# Recognizing a jacalin-type lectin with a nanobody

The target, a jacalin-type lectin domain-containing protein from leotiomyceta, presents a site built from strands and a short loop, where acidic and basic side chains lie among threonines and a few hydrophobic groups. Polar groups that give up water on binding need new partners, so a binder must match a mixed surface in both shape and chemistry.

Target sequence: MTPLKTGTKAIVTNSDKGGSSGTAFTLTDNKIAVKKITVWVDNGSGGYSDRKLVKAIKLDWTDGKERERGNKTGTSYSFEFDDNEKVDSLDLWTGDRVDRIKLTTDGGRTFDHGGMDYTGGKGGTKHSEEVGNGILLGFDGRADSNELISLGAVFKEDSD

Starting nanobody: QVQLVESGGGSVQAGGSLRLSCAASGSLSDFIAVAWFRQAPGKGREGVAVILRKPDYADAVKGRFTISQDNAKNTLYLQMNSLKPEDTAMYYCAAADDDGNGISMDDPSGFAYWGQGTQVTVSS

In silico complex, binder last:
């Protein structure tokens, strides 16, 4: 009996939100769930020095691997998922940079960090990510040595 | 064990074109990323072009080089147009599988598979 060719892992890949500069990256193997998110929030570089940005992101996965992108300056904030805790919503505020990240979970918890004091459009546009079945796998994006430039969340999808 | 073999290098005058090929012994569509890197004498290995979710290019080659993939032939290509003397380098094909958590052409260490290279020489 020839084995059936099945089981392509279903994932949701959100398009990058943010600027188009820098170099593309992926922080996911499309399989392993994120255990912990750490972000750094600080004033931007150069022409962005008058506003707070999400400057860097680090992910720890459930298999013990960890990776990071961006420029780790300023204050760090962390969120560690409980076992089986799933994302209900994930929002990114972006313009040419990543201004703010907010997620909520089915455990009733919220992680919300970035340049929350911006009004009148200077703090970026809100983008609500598609969260699939709520299991965060990582992010795609762009970055350079000074900043995170863009992010797009990657989630697992129901694969009935 | 996937093997990658480059071909198509050679000598060309500035302004000319070359097309590099990279034949894979396994399915290229199974990789999370496939890329071309280059290394000039006395310099580090640098990313030239990558296919992640979509193609991305180093600034120095944008608009002149095109990366493409033919999955039926398991072959990765680099079309190089408007070649300049500073494009002279050994060109390497590389691939990253699903075991990598964090792939960018700025970081060659994320690529587990490498070809032996093909030399491109651009004379003025």
């Amino acid at each position: 009996m020839t084995p059936l060719k099945t089981g392509t892992k279903a994932i949701v890949t959100n398009s990058d939100k943010g600027g188009s500069s820098g170099t593309a990256f992926t922080l996911t193997d499309n399989k392993i769930a994120v255990k912990k998110i750490t972000v750094w929030v600080d004033n931007g570089s150069g022409g962005y020095s008058d506003r707070k940005l999400v400057k860097a992101i680090k992910l720890d996965w459930t298999d013990g691997k960890e990776r990071e992108r961006g420029n780790k300056t300023g204050t760090s904030y962390s969120f560690e998922f409980d076992d089986n805790e799933k994302v209900d919503s994930l929002d990114l505020w972006t313009g040419d940079r990543v201004d703010r990240i907010k997620l909520t979970t089915d455990g009733g918890r919220t992680f919300d960090h970035g340049g929350m004091d911006y009004t009148g459009g200077k703090g970026g546009t809100k983008h609500s990510e598609e969260v699939g079945n709520g299991i965060l796998l990582g992010f795609d994006g762009r970055a350079d040595s000074n900043e995170l430039i863009s992010l797009g969340a990657v989630f697992k999808e129901d694969s009935d | 064990q996937v093997q990658l073999v480059e071909s198509g290098g050679g000598s060309v005058q500035a302004g000319g074109s070359l097309r590099l090929s990279c034949a894979a012994s396994g399915s290229l569509s199974d990789f999370i990323a496939v890329a071309w890197f280059r290394q000039a004498p006395g310099k580090g290995r640098e990313g030239v072009a990558v296919i992640l979710r979509k193609p991305d290019y180093a600034d120095a080659v944008k608009g002149r080089f095109t990366i493409s993939q033919d999955n039926a032939k398991n072959t990765l290509y680099l079309q190089m147009n408007s070649l300049k003397p500073e494009d002279t380098a050994m060109y390497y094909c590389a691939a990253a599988d699903d075991d990598g958590n964090g792939i960018s052409m700025d970081d060659p260490s994320g690529f587990a598979y490498w070809g032996q290279g093909t030399q491109v020489t651009v004379s003025s």

Every structure and binding effect described here is computed, not measured. Numbering runs sequentially along each chain, without an antibody numbering scheme. Each mutant is made from the best design so far, the incumbent, and compared with it.

## 1. R53→K

R53→K, in the nanobody's CDR2, comes out far behind in the prediction. The arginine lies against target T13 and D140, forming a salt bridge with D140 and a hydrogen bond to N30. The lysine mutant cannot be placed with confidence. Lysine keeps the charge but lacks the flat, branched guanidinium group, which suggests that charge alone is insufficient.

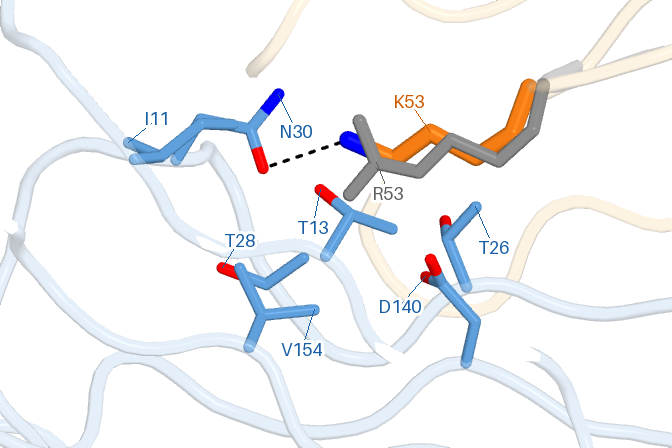
R53→K near target T13, N30 and D140, with the old side chain gray, the new one orange and target residues blue. Here and below, any dashes link polar atoms that lie close in one sampled model; only those that persist from model to model count as bonds in the text.

## 2. M105→I

M105→I, in CDR3, is inferior by the score. Both side chains rest against target T23, so the contacts do not explain the loss. Flexible methionine may simply fit more easily than β-branched isoleucine.

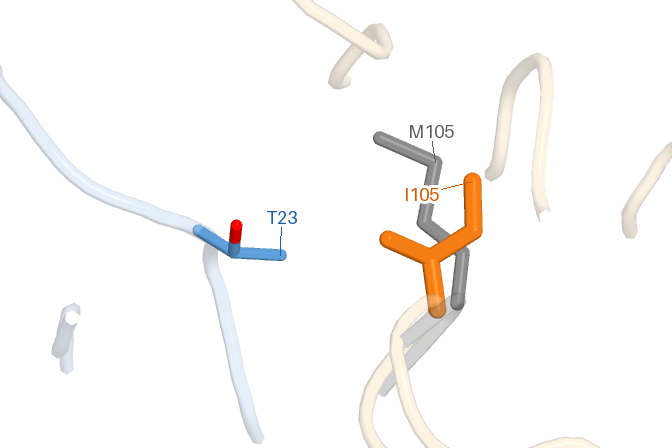
M105→I beside target T23.

## 3. R53→T

R53→T is predicted to weaken binding greatly, and yields no reliable model of the complex. Threonine can form hydrogen bonds, but it is neutral and probably too short to reach target N30 and D140 as arginine does.

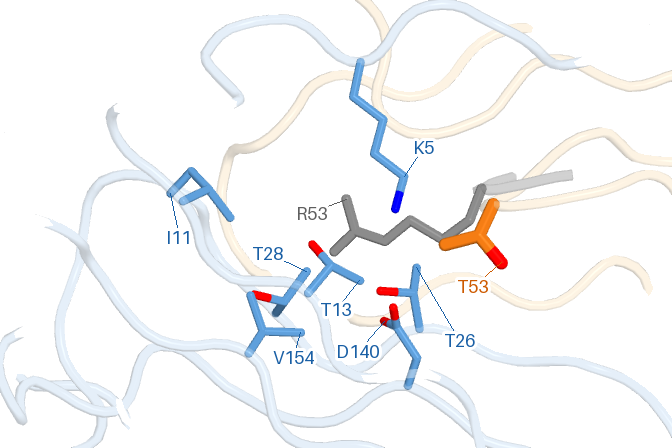
R53→T with target T13, T26 and D140.

## 4. D56→S

D56→S, in CDR2, is predicted to be severely damaging. The aspartate touches target A24, hydrogen-bonds to its backbone and forms a salt bridge with R142. With serine, the binding mode becomes uncertain. A hydroxyl cannot replace the ion pair, whose loss may also leave the nanobody's framework K62 less shielded from the like charge of target R142.

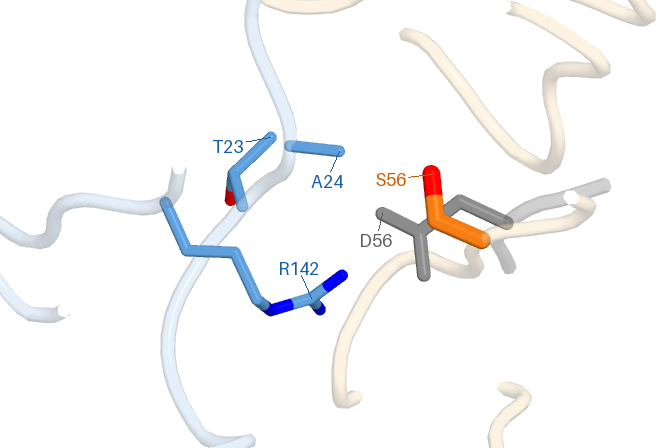
D56→S near target A24 and R142.

## 5. N101→E

With N101→E, in CDR3, the mutant falls behind in the prediction. Asparagine nestles against target D29, W61 and K65, while its backbone hydrogen-bonds to R67. Glutamate retains only a glancing contact with R67. The nearby basic residues might seem to invite an acid, but extra length and repulsion from target D29 may outweigh that attraction.

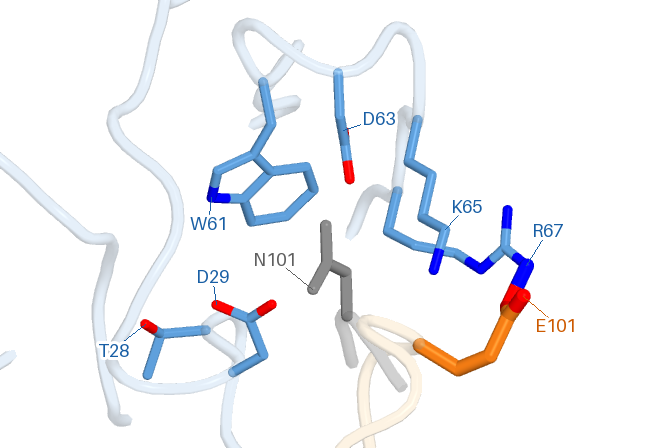
N101→E among target D29, W61, K65 and R67.

## 6. S104→F

S104→F, also in CDR3, is far inferior by the score. Serine sits against target F25 and hydrogen-bonds to the backbone of A24. The mutant has no dependable placement. Phenylalanine removes the hydroxyl and probably needs more room than exists so close to the strand.

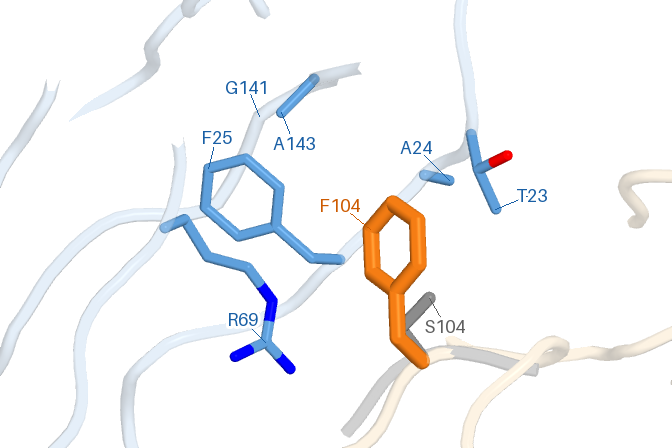
S104→F laid onto the earlier design's pose, near target A24 and F25.

## 7. G100→R

The prediction puts G100→R, in CDR3, far behind the incumbent. Glycine only grazes target T28 and D29, and the arginine mutant finds no convincing orientation. Those sparse contacts explain little, although a long cation could be awkward near target K65 and R67.

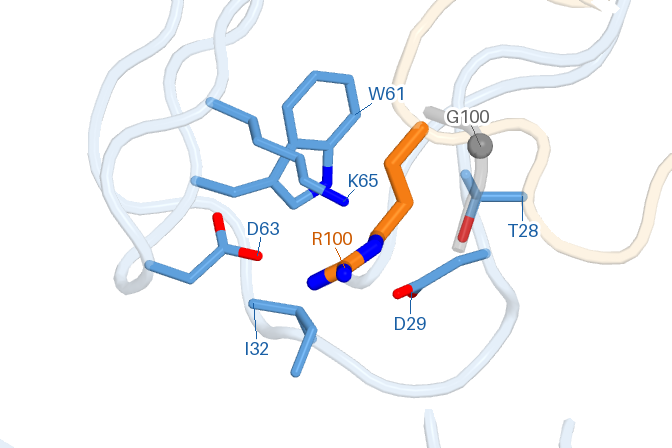
G100→R laid onto the earlier design's pose, near target T28, D29 and K65.

## 8. L52→P

L52→P, in CDR2, is predicted to weaken binding sharply. Leucine covers target A24, F25 and T26, whereas the proline mutant cannot be positioned reliably. Proline offers less nonpolar reach and constrains the backbone, possibly disturbing the neighboring nanobody R53 as well.

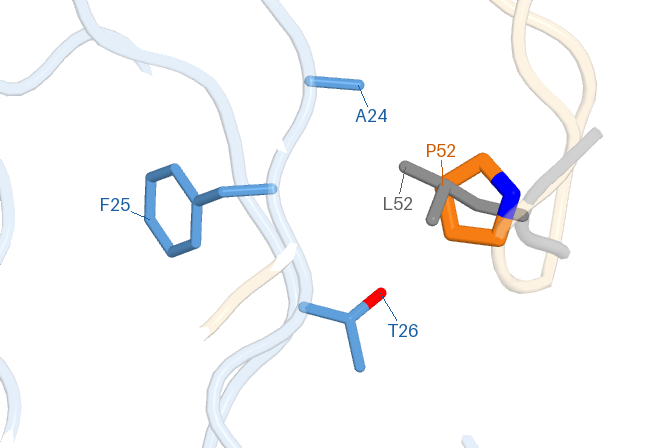
L52→P beside target A24, F25 and T26.

## 9. R53→H

R53→H proves markedly inferior by the score, and its complex is left unresolved. Histidine has a flat, nitrogen-bearing group, but it is shorter than arginine and mostly neutral at physiological pH, making it an unlikely salt-bridge partner for target D140.

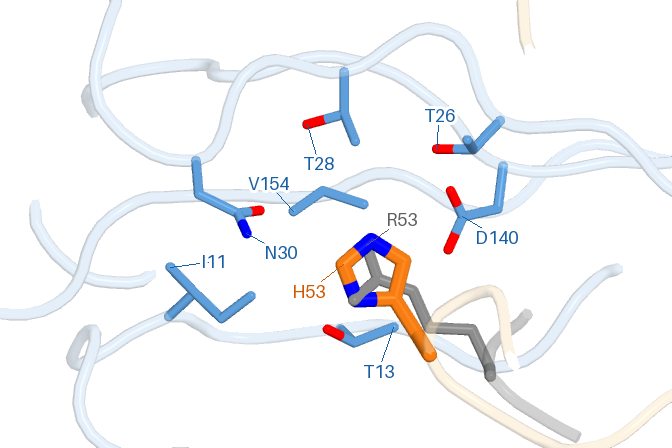
R53→H with target T13, N30 and D140.

## 10. R53→N

R53→N also comes out far behind in the prediction, again without a trustworthy binding mode. An amide could in principle hydrogen-bond to target N30, but it has neither arginine's reach nor its charge for D140. The starting design remains the incumbent.

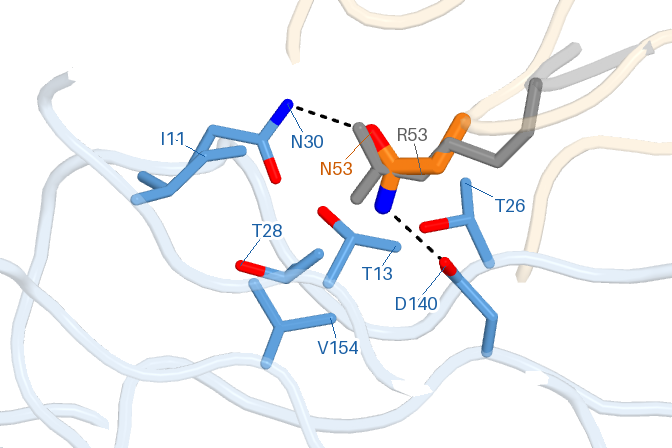
R53→N with target T13, N30 and D140.

## 11. G102→F

G102→F, in CDR3, is predicted to strengthen binding. Glycine contributes a backbone-to-backbone hydrogen bond with target T26. Phenylalanine gives this up and settles against target F25, L27, R67 and R69. The ring plausibly gains by covering nonpolar surface, with the arginines offering aliphatic stems and possible cation–π interactions.

Elsewhere, nanobody D106 gains a salt bridge with target R69, and the G100 backbone a hydrogen bond to target R67. Nanobody D98 meets target D29, while nanobody I32 loses touch with it. These shifts may share in the benefit. The mutant becomes the incumbent.

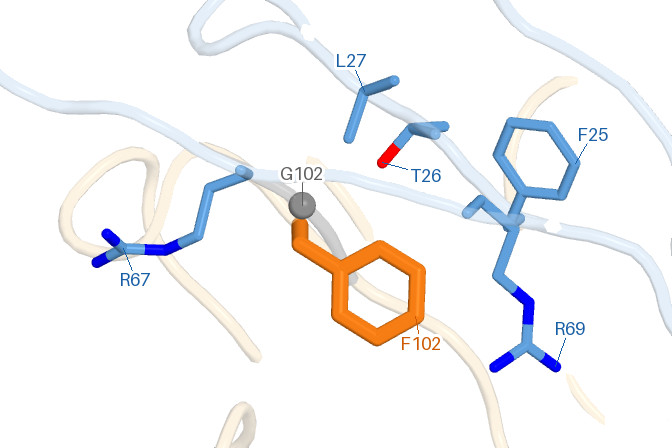
G102→F among target F25, L27, R67 and R69.

## 12. G100→N

G100→N comes out ahead in the prediction. Glycine's backbone hydrogen bond to target R67 disappears, and asparagine merely brushes T28 and R67, so direct contacts do not account for the gain. The effect may be indirect: nanobody N101 now leans on target T28 and K65, and nanobody I32 returns to target D29 as D98 leaves it.

A compact, neutral side chain may suit this position better than arginine, though arginine was tried before F102 was present. N100 joins F102 in the incumbent.

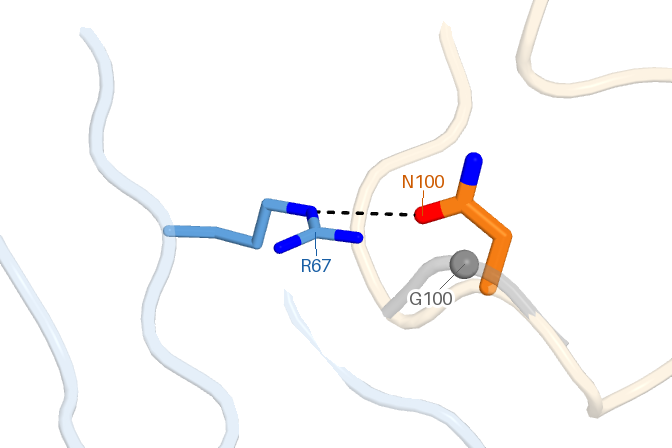
G100→N beside target R67.

## 13. L52→Q

L52→Q is predicted to be highly damaging, leaving the nanobody's placement in doubt. Glutamine is close to leucine in size but brings a polar amide to the surface of target A24, F25 and T26. Together with the proline result, this suggests a need for a nonpolar side chain of suitable shape.

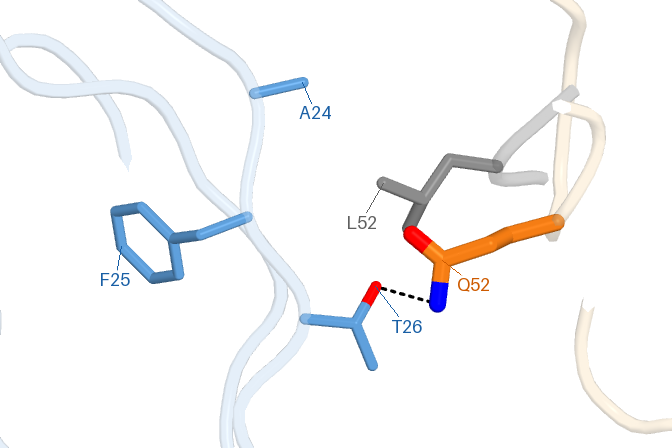
L52→Q beside target A24, F25 and T26.

## 14. I32→R

I32→R, in CDR1, is superior by the score. Isoleucine only rests against target D29. Arginine keeps that contact and adds hydrogen bonds to target T26 and the backbone of T28. A long hydrogen-bond donor seems better matched to this polar patch, although no salt bridge with D29 appears. Nanobody N101 loses its packing against target T28 and K65, evidently an affordable cost. R32 is carried forward with N100 and F102.

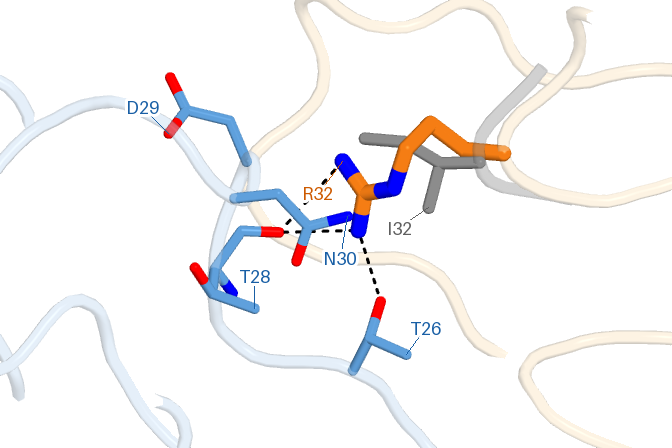
I32→R near target T26, T28 and D29.

## 15. R53→H

R53→H, now made in this altered background, is far inferior by the score. The nanobody adopts a different pose, in which histidine touches target I11, T13 and N30 and hydrogen-bonds to N30 and D140. Arginine's salt bridge is gone, and hydrogen bonds to the same partners apparently cannot replace it. The incumbent keeps R53.

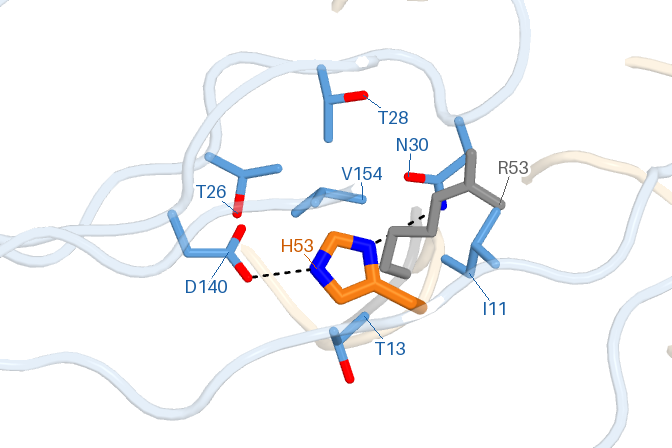
R53→H with the old binder laid onto the new pose, near target I11, T13, N30 and D140.

## What the site asks of a binder

The best design carries I32→R, G100→N and G102→F. It comes out far ahead of the start in the prediction, with a confidently modelled interface.

Final nanobody: QVQLVESGGGSVQAGGSLRLSCAASGSLSDFRAVAWFRQAPGKGREGVAVILRKPDYADAVKGRFTISQDNAKNTLYLQMNSLKPEDTAMYYCAAADDDNNFISMDDPSGFAYWGQGTQVTVSS

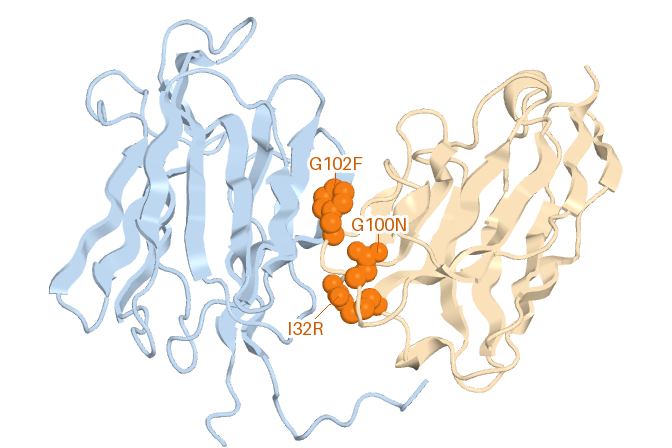
The final complex, with the target pale blue, the binder pale orange and side chains that differ from the start as orange spheres.

In CDR2, the predictions favor nonpolar leucine at 52 over target A24 to T26, arginine at 53 for target N30 and D140, and aspartate at 56 for target R142. In CDR1, they favor arginine at 32, hydrogen-bonding to target T26 and T28.

In CDR3, they favor an aromatic ring at 102 against target F25, L27, R67 and R69, compact neutral asparagines at 100 and 101, small polar serine at 104, and methionine over isoleucine at 105. The modelled interface also includes a backbone hydrogen bond from nanobody I103 to target T26, and salt bridges from nanobody D98 and D106 to target K31 and R69, though these positions were not varied.

The predictions argue against replacing R53, even with lysine, and against removing the charge at 56. They also disfavor proline or glutamine at 52, arginine at 100, glutamate at 101 and a bulky ring at 104.